Fitting a minibinder to an MmcB family protein

This site poses a problem of mixed chemistry. Arginines and lysines lie among exposed hydrophobic side chains, with some acidic residues nearby and a strand whose backbone offers hydrogen bonds. A binder must cover the greasy patches without stranding the charges. The target is a bacterial DNA repair protein of the MmcB family, and the binder has 65 residues.

Target sequence: MNKETITTPQMELLIYDYFEKSSLVIVPKFSRLNAVRYDDDSNRGYRVENIVTHECDILSVTKNYFLREIEIKISVSDFKADFNKKHNHEGNIKQFYYAVPYYILDKIKDLVPEQAGILVAVYENEHWQLKRHKKAIDNKSATPIDEEKLNKIFRIGYLKYWFYRKRELIAL

Starting binder: GKLTLDEVDEQIDLLLANDEADKHYVAALEKHTGINPDTGTIEAPFEQMRQIVEDAIEAYERSQQ

Predicted starting complex, target first:
């Protein structure tokens, strides 16, 4: 029988590989906050608003400028802990997927909300690959983001790469 | 140090890109404005935002000692 278990970093890479060709950008652990400076004759300040309504495990921006969220759940207890939180809709997200390993699929598949998709990590031929078990139903209320929000997402992704790279090297 | 306008912009991005520091930024936003940033929109003048960012940086650095 299969003896391999997946880690969160392995799942993140599978998700990147799965979506990278259909995405303008993919960012892990994306913050829910967007601070936009405004400076007109009357006011100098900041407006803080969310691009998304919560922290995403992985945020993808599609080539048509829509938001795709992937939530990683590698255990049943993780899935159940977030279940009620995910019942309420997640703002401007067009497509939402859970990414789960094959060994929890049967325990959670009937608990997944109707609109949410399911991606399943399977271990075959000594490697992991990601397969779509259930297609996400589009959120028809979602709208494309503008260029300012896309540029912010790019900037954050760029900074996160160097933050993680520096932390990895210091830990050695 | 007193941050300039461009430095505040850069520090906000750095706070948001650091998985631990962004919690301090969210806490500072709520503390200074009384608004939960998860449920509300915040508008703040530059001087208030500068103070929020400076407080968040200080709180993050203190937590790393």
């Amino acid at each position: 029988m299969n003896k391999e278990t997946i880690t969160t970093p392995q799942m993140e890479l599978l998700i990147y590989d799965y979506f990278e060709k259909s995405s303008l950008v993919i960012v892990p652990k994306f913050s829910r906050l967007n601070a936009v400076r405004y400076d007109d004759d009357s006011n100098r300040g900041y407006r803080v608003e969310n691009i998304v309504t919560h922290e995403c495990d992985i945020l993808s921006v599609t080539k048509n400028y829509f938001l795709r969220e992937i939530e990683i759940k590698i255990s049943v207890s993780d899935f159940k802990a977030d279940f009620n939180k995910k019942h309420n809709h997640e703002g401007n997200i067009k497509q939402f997927y859970y990414a789960v390993p094959y060994y929890i699929l049967d325990k959670i598949k009937d608990l997944v909300p109707e609109q949410a998709g399911i991606l399943v990590a399977v271990y075959e031929n000594e490697h992991w690959q990601l397969k779509r078990h259930k297609k996400a139903i589009d959120n028809k209320s979602a709208t494309p983001i503008d260029e300012e929000k896309l540029n912010k997402i790019f900037r954050i992704g760029y900074l996160k790469y160097w933050f993680y790279r520096k932390r990895e090297l210091i830990a050695l | 140090g007193k941050l300039t306008l461009d430095e505040v912009d850069e520090q906000i991005d750095l706070l948001l890109a650091n998985d631990e520091a962004d919690k301090h930024y969210v806490a500072a936003l709520e503390k200074h404005t009384g608004i939960n940033p998860d449920t509300g929109t915040i508008e703040a003048p530059f001087e208030q935002m500068r103070q929020i960012v400076e407080d968040a940086i200080e709180a993050y650095e203190r937590s790393q000692q």

All structures and effects here are computed, coming from comparisons of predicted interfaces rather than from measurements. Each candidate is compared with the reference, the best design up to that point.

What happens with Asp22 to Tyr in the binder's second helix and Ile42 to Val in its strand?

Result: a predicted gain, and this candidate becomes the reference. Asp22 sat near a like charge, the target's Glu55. Tyrosine hydrogen bonds to that glutamate and packs on target Ser31 and Leu33, while Val42 keeps the backbone pairing with target Val48. Relief of repulsion is a plausible cause, though neither substitution is tested alone.

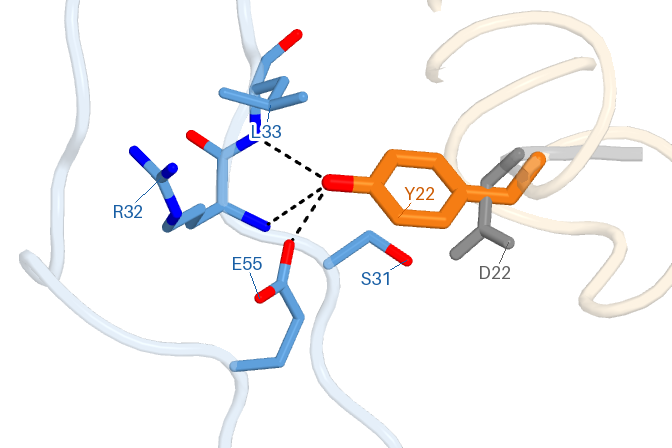
Asp22 to Tyr beside target Ser31, Arg32, Leu33 and Glu55, with the old side chain gray, the new one orange and target residues blue. These views use one predicted model apiece and draw its polar contacts as dashes; some don't hold up in repeat predictions, and the text doesn't count them.

How do Leu14 to Phe, in the first helix, and Tyr22 to Val fare?

Result: the modelled interface deteriorates sharply. Valine still reaches the target's Ser31 but has no polar group to replace tyrosine's hydrogen bonds. Phe14 trades target Leu159 for Phe163, so both changes give up existing contacts.

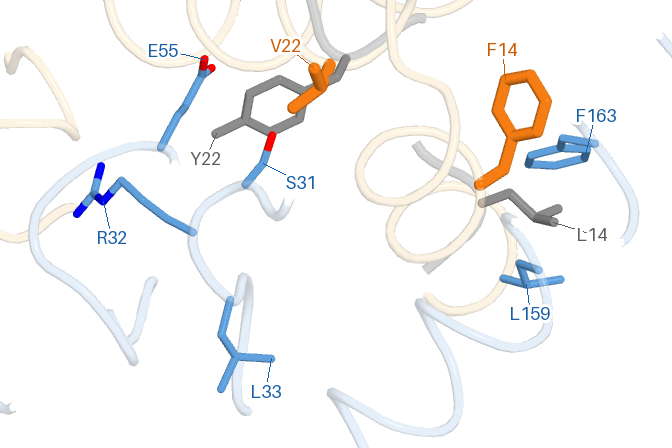
Tyr22 to Val and Leu14 to Phe, with target Ser31, Glu55, Leu159 and Phe163.

What about Leu16 to Asp in the first helix and Phe46 to Pro in the third?

Result: the pair is expected to hurt. Asp16 forms a salt bridge with target Lys152 but abandons leucine's packing on Asn34 and Ile156. Proline has no backbone NH, and the hydrogen bond from binder position 46 to target Arg44 disappears.

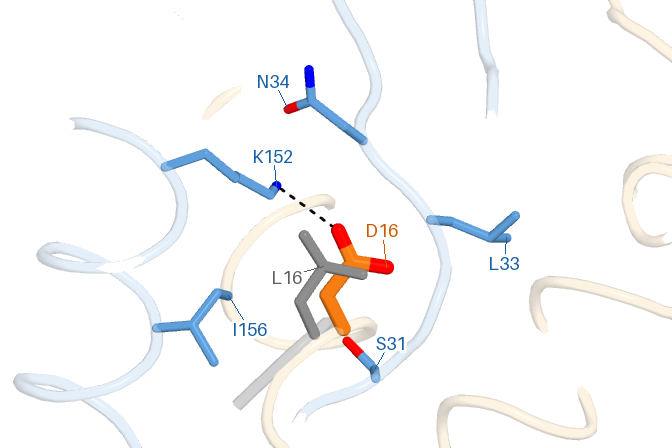
Leu16 to Asp near target Asn34, Lys152 and Ile156.

And Asp9 to Pro, also in the first helix, with Leu16 to Asn and Phe46 to Pro?

Result: this candidate ranks lower. Pro9 gives up the salt bridge to target Arg37 and may strain the helix. Asn16 only grazes the surface leucine covered, and Pro46 again loses the backbone bond to target Arg44.

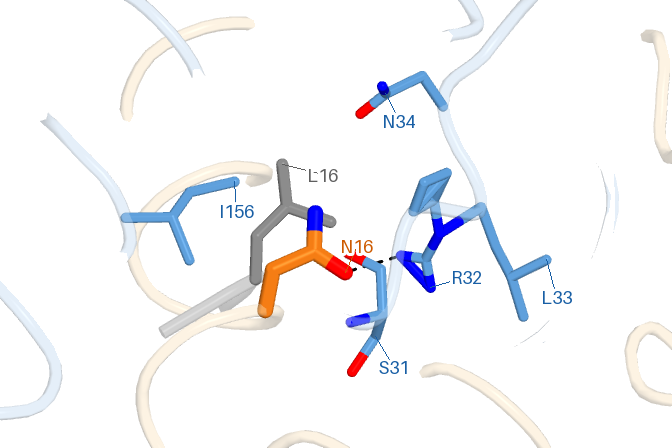
Leu16 to Asn near target Ser31, Asn34 and Ile156.

What follows from Asp6 to Pro and Glu10 to Lys in the first helix, plus Tyr25 to His in the second?

Result: a large predicted loss, with no reliable placement of the binder. In the reference, the two acids pair with target Arg37 and Arg155, and Tyr25 rests on target Leu33. Removing negative charge beside arginines may matter, but the new contacts are unknown.

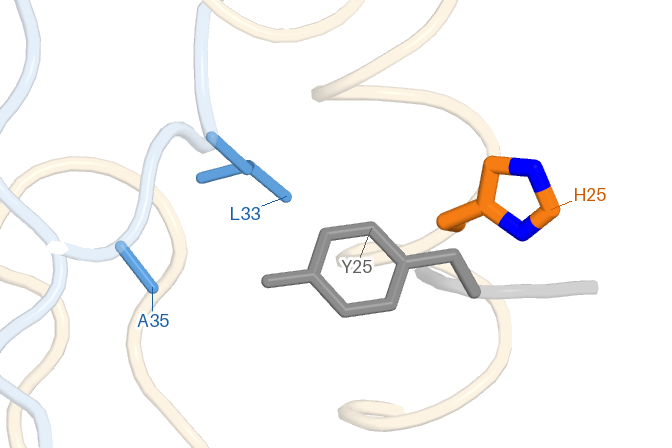
Tyr25 to His, laid onto the earlier design's pose, near target Leu33 and Ala35.

How does the binder respond to Asp9 to Gly, Gly40 to Glu in a loop, and Ala44 to Val in the strand?

Result: the modelled interface improves, and all three carry forward. Val44 keeps its pairing with target Tyr46 and adds a backbone hydrogen bond to target Tyr38, perhaps because valine favors strands. Gly9 loses the bridge to target Arg37 but has a backbone bond with Tyr46. Position 40 makes no lasting contact before or after.

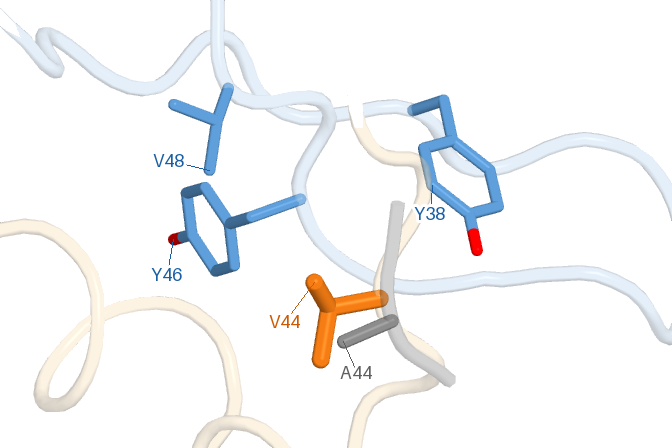
Ala44 to Val beside target Tyr38, Tyr46 and Val48.

What comes of Asp13 to Tyr, in the first helix, with Phe46 to Trp?

Result: the combination is predicted to be very harmful. Tyr13 packs on target Lys152, Arg155 and Ile156 but cannot keep aspartate's salt bridge to Lys152. Trp46 reproduces phenylalanine's contacts, making the missing charge the likelier explanation.

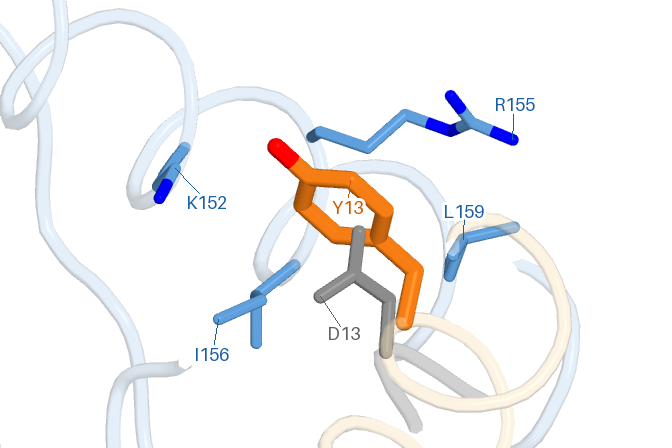
Asp13 to Tyr among target Lys152, Arg155, Ile156 and Leu159.

What if the candidate carries Leu5 to Met in the first helix, Tyr22 to His, and Pro45 to Arg in the strand?

Result: a predicted loss. Met5 retains leucine's packing on target Arg37, Arg44 and Tyr46. His22 exchanges packing on target Ser31 for a hydrogen bond to Glu55, and Arg45, like the proline, only brushes the target. The binder's Gly9 loses its backbone bond, but the contacts offer no clear explanation.

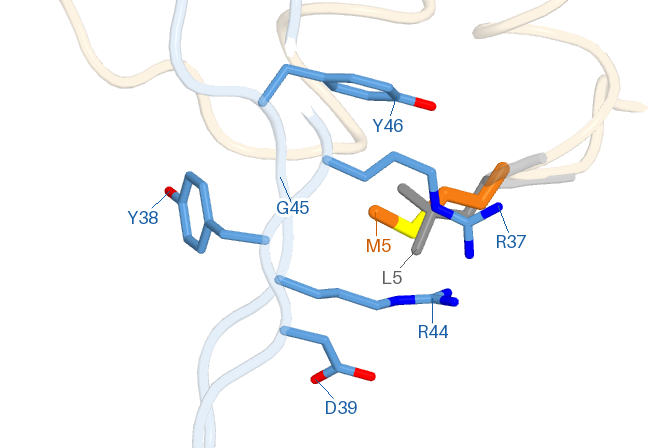
Leu5 to Met against target Arg37, Arg44, Gly45 and Tyr46.

Where do Leu14 to Trp and, in the following loop, Asn18 to Tyr lead?

Result: to a candidate that ranks lower. Tyr18 packs on target Phe163, as asparagine already did. Trp14 joins it there and leaves target Leu159, just as Phe14 did, suggesting that leucine fits this spot better than an aromatic ring.

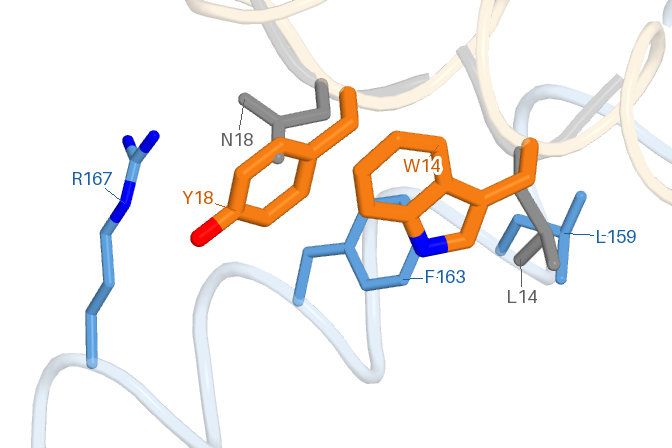
Asn18 to Tyr and Leu14 to Trp near target Leu159 and Phe163.

How about Leu5 to Thr, Glu43 to Lys in the strand, and Tyr60 to His in the third helix?

Result: these are expected to hurt badly. The shorter Thr5 keeps a backbone bond to target Tyr46 but loses leucine's packing. Lys43 reverses a charge and gives up the salt bridge to target Arg47. Position 60 goes from marginal contact to none that persists.

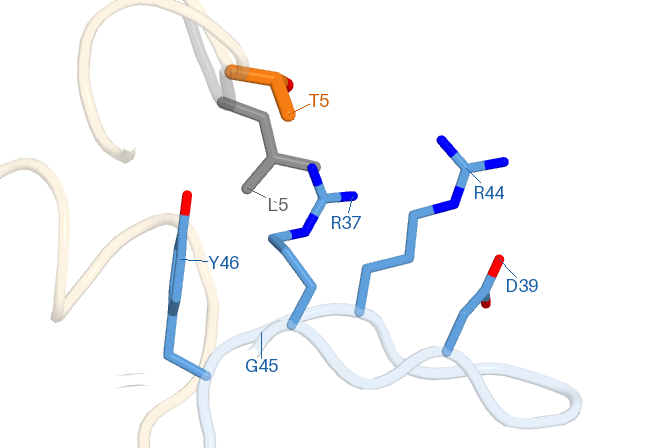
Leu5 to Thr near target Arg37, Arg44 and Tyr46.

What is the effect of Leu5 to Gly, Ala17 to Ser in the first helix, and Glu43 to Gly?

Result: a steep predicted loss. Gly5 makes only backbone bonds, and Gly43 has nothing with which to grip target Tyr38 or Arg47. Ser17 stays on target Leu159 but leaves Lys160. Stripping side chains from positions 5 and 43 probably costs useful packing.

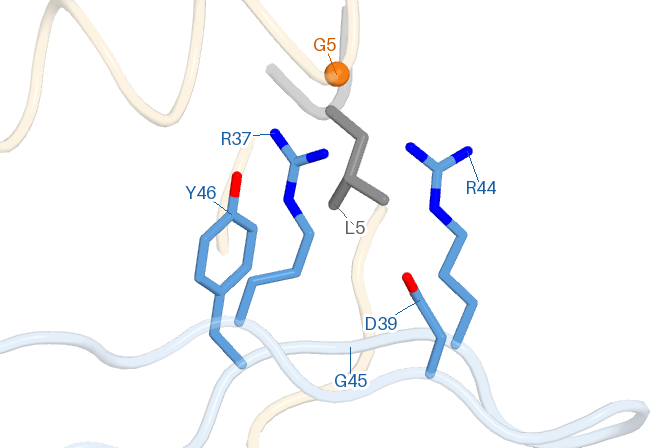
Leu5 to Gly near target Arg37, Arg44 and Tyr46.

What do Tyr22 to Glu, Pro37 to Ala in a loop, and Val44 to Ala produce?

Result: the modelled interface deteriorates greatly. Glu22 hydrogen bonds to target Ser31 but puts negative charge back beside Glu55, probably reviving the original repulsion. Ala44 loses the backbone bond to target Tyr38, while binder position 37 remains peripheral.

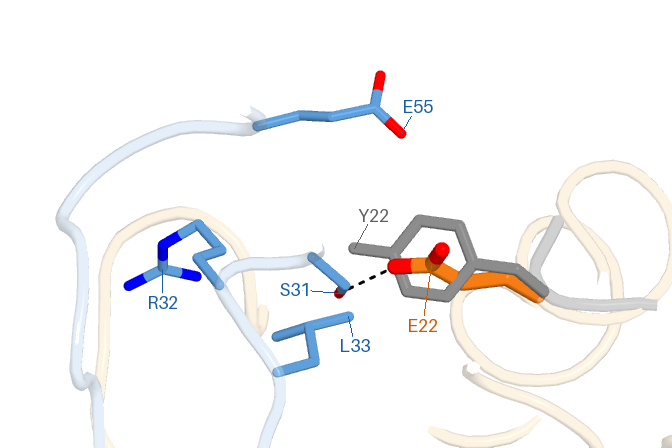
Tyr22 to Glu near target Ser31 and Glu55.

What happens when Tyr22 to His accompanies Ile35 to Phe, in a loop?

Result: the pair is predicted to be helpful and enters the reference. Ile35 had no stable contact, whereas phenylalanine's broad ring packs on target Leu33, Val48, Glu49 and Asn50. The binder's Asn36 and Thr39 also gain backbone bonds with Asn50. His22 keeps target Ser31 and hydrogen bonds to Glu55. Since His22 also appeared in a lower-ranked candidate, Phe35 is a tempting explanation, but it is not isolated.

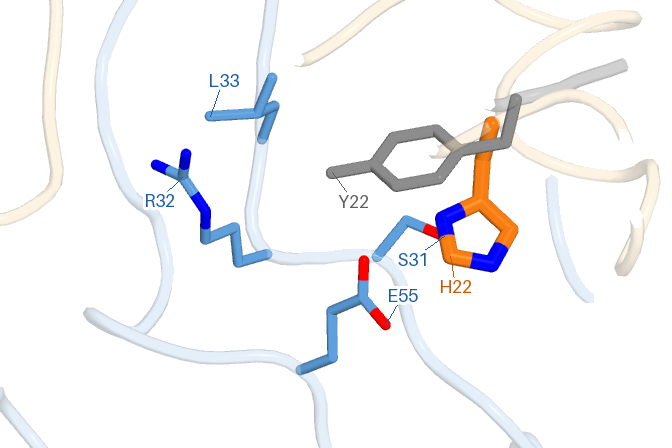
Tyr22 to His beside target Ser31 and Glu55.

How do Val8 to Trp in the first helix, Ala17 to Asp and Phe35 to Arg turn out?

Result: the candidate ranks far lower, and its pose is too uncertain to read. The original residues pack on target Tyr46, Leu159 and the Leu33 and Val48 patch, respectively. Bulk at the first site or charge at the others could spoil the fit.

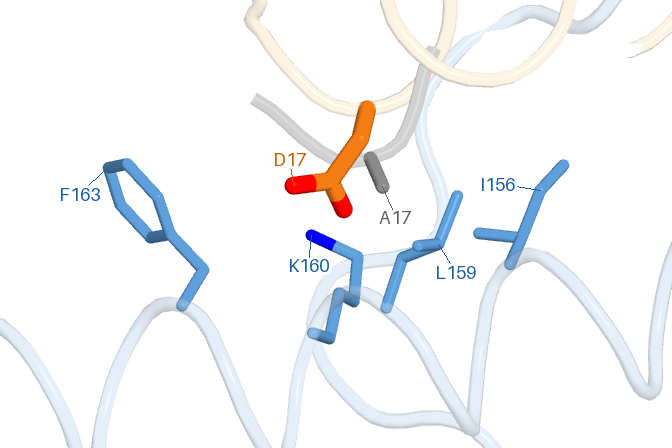
Ala17 to Asp near target Ile156, Leu159, Lys160 and Phe163.

And Leu5 to Gln with Val8 to Ile and, in the second helix, Glu30 to Arg?

Result: a large predicted loss. Polar Gln5 scarcely meets the surface leucine covered, while Ile8 stays on target Tyr46. Arg30 replaces a salt bridge to target Arg32 with a like charge. The binder's Asp38 takes up that bridge, but its Phe35 loses much of its packing.

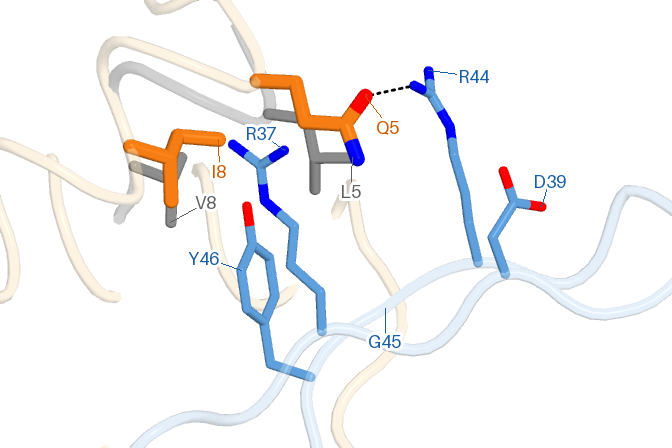
Leu5 to Gln and Val8 to Ile near target Arg37, Arg44 and Tyr46.

What changes with Gly9 to Lys and Pro37 to Val?

Result: the pair is expected to hurt. Lys9 packs on target Arg37 but brings positive charge near target Lys152, and glycine's backbone bond to Tyr46 is gone. Val37 keeps proline's contact with target Thr53 while losing Arg32.

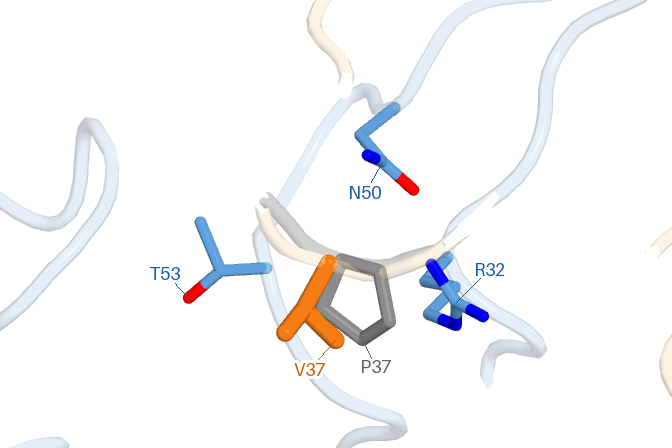
Pro37 to Val near target Arg32, Asn50 and Thr53.

How does a candidate with Asp13 to Glu, Phe35 to Thr and the loop substitution Thr39 to Leu compare?

Result: it ranks lower. Glu13 preserves the salt bridges to target Lys152 and Arg155, so the loop is the likelier problem. Neither Thr35 nor Leu39 holds the target, and the ring's packing vanishes along with the backbone bonds to target Asn50.

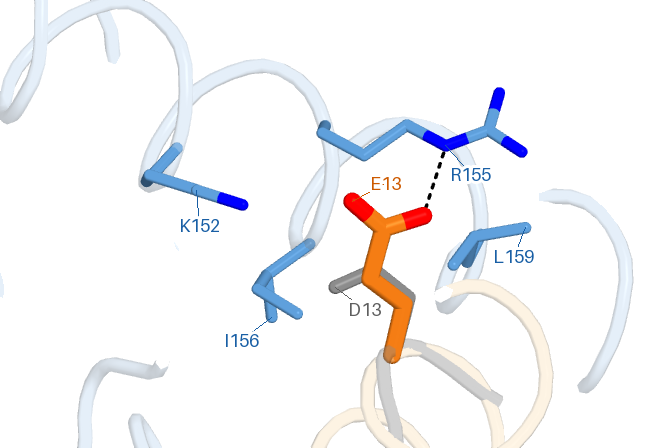
Asp13 to Glu beside target Lys152 and Arg155.

What about His22 to Lys with Val42 to Tyr?

Result: the modelled interface deteriorates. Lys22 forms a salt bridge with target Glu55 but also approaches target Lys160, which may offset the attraction. Tyr42 keeps the backbone pairing with target Val48, while the binder's Phe35 slips off Glu49 and Asn50.

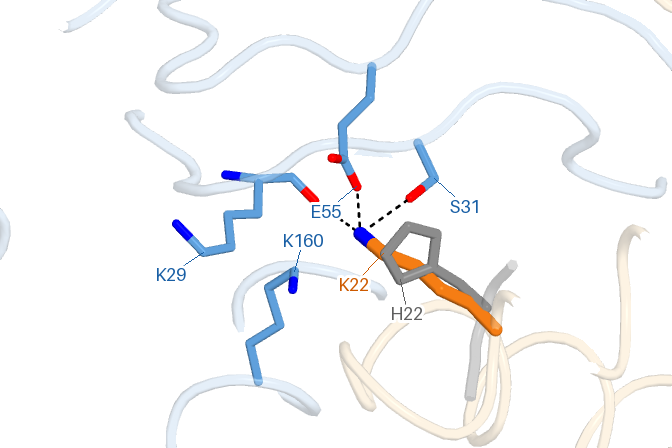
His22 to Lys among target Lys29, Ser31, Glu55 and Lys160.

The best design overall is therefore the reference carrying Asp9 to Gly, Asp22 to His, Ile35 to Phe, Gly40 to Glu, Ile42 to Val and Ala44 to Val. It ranks far higher than the start, and its interface is predicted with confidence.

Final binder: GKLTLDEVGEQIDLLLANDEAHKHYVAALEKHTGFNPDTETVEVPFEQMRQIVEDAIEAYERSQQ

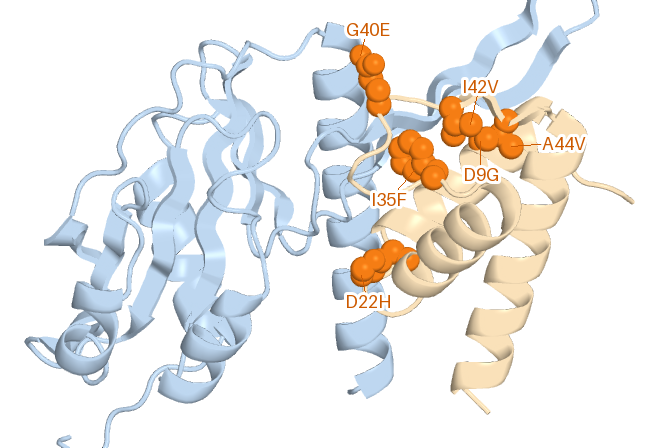
The final complex, with the target pale blue, the binder pale orange and side chains that differ from the start as orange spheres.

The predictions favor a binder that joins backbone pairing to selective packing, although grouped substitutions leave individual contributions uncertain. Binder Val42, Val44 and Phe46 pair through their backbones with target Val48, Tyr46 and Arg44. Leucine suits binder position 5, against target Arg37 and Tyr46, and phenylalanine suits position 35, over target Leu33 and Val48. Modest hydrophobic side chains at binder positions 14 and 17 cover target Leu159.

Acids are favored at binder positions 13, 30 and 43, facing target Lys152 and Arg155, Arg32, and Arg47, respectively. Position 22, near both target Glu55 and Lys160, appears to prefer a ring that can hydrogen bond, such as histidine or tyrosine. The predictions argue against charge at 22, added positive charge beside the target's basic residues, small or polar side chains at 5, aromatic rings at 14, and proline in the first helix or at 46.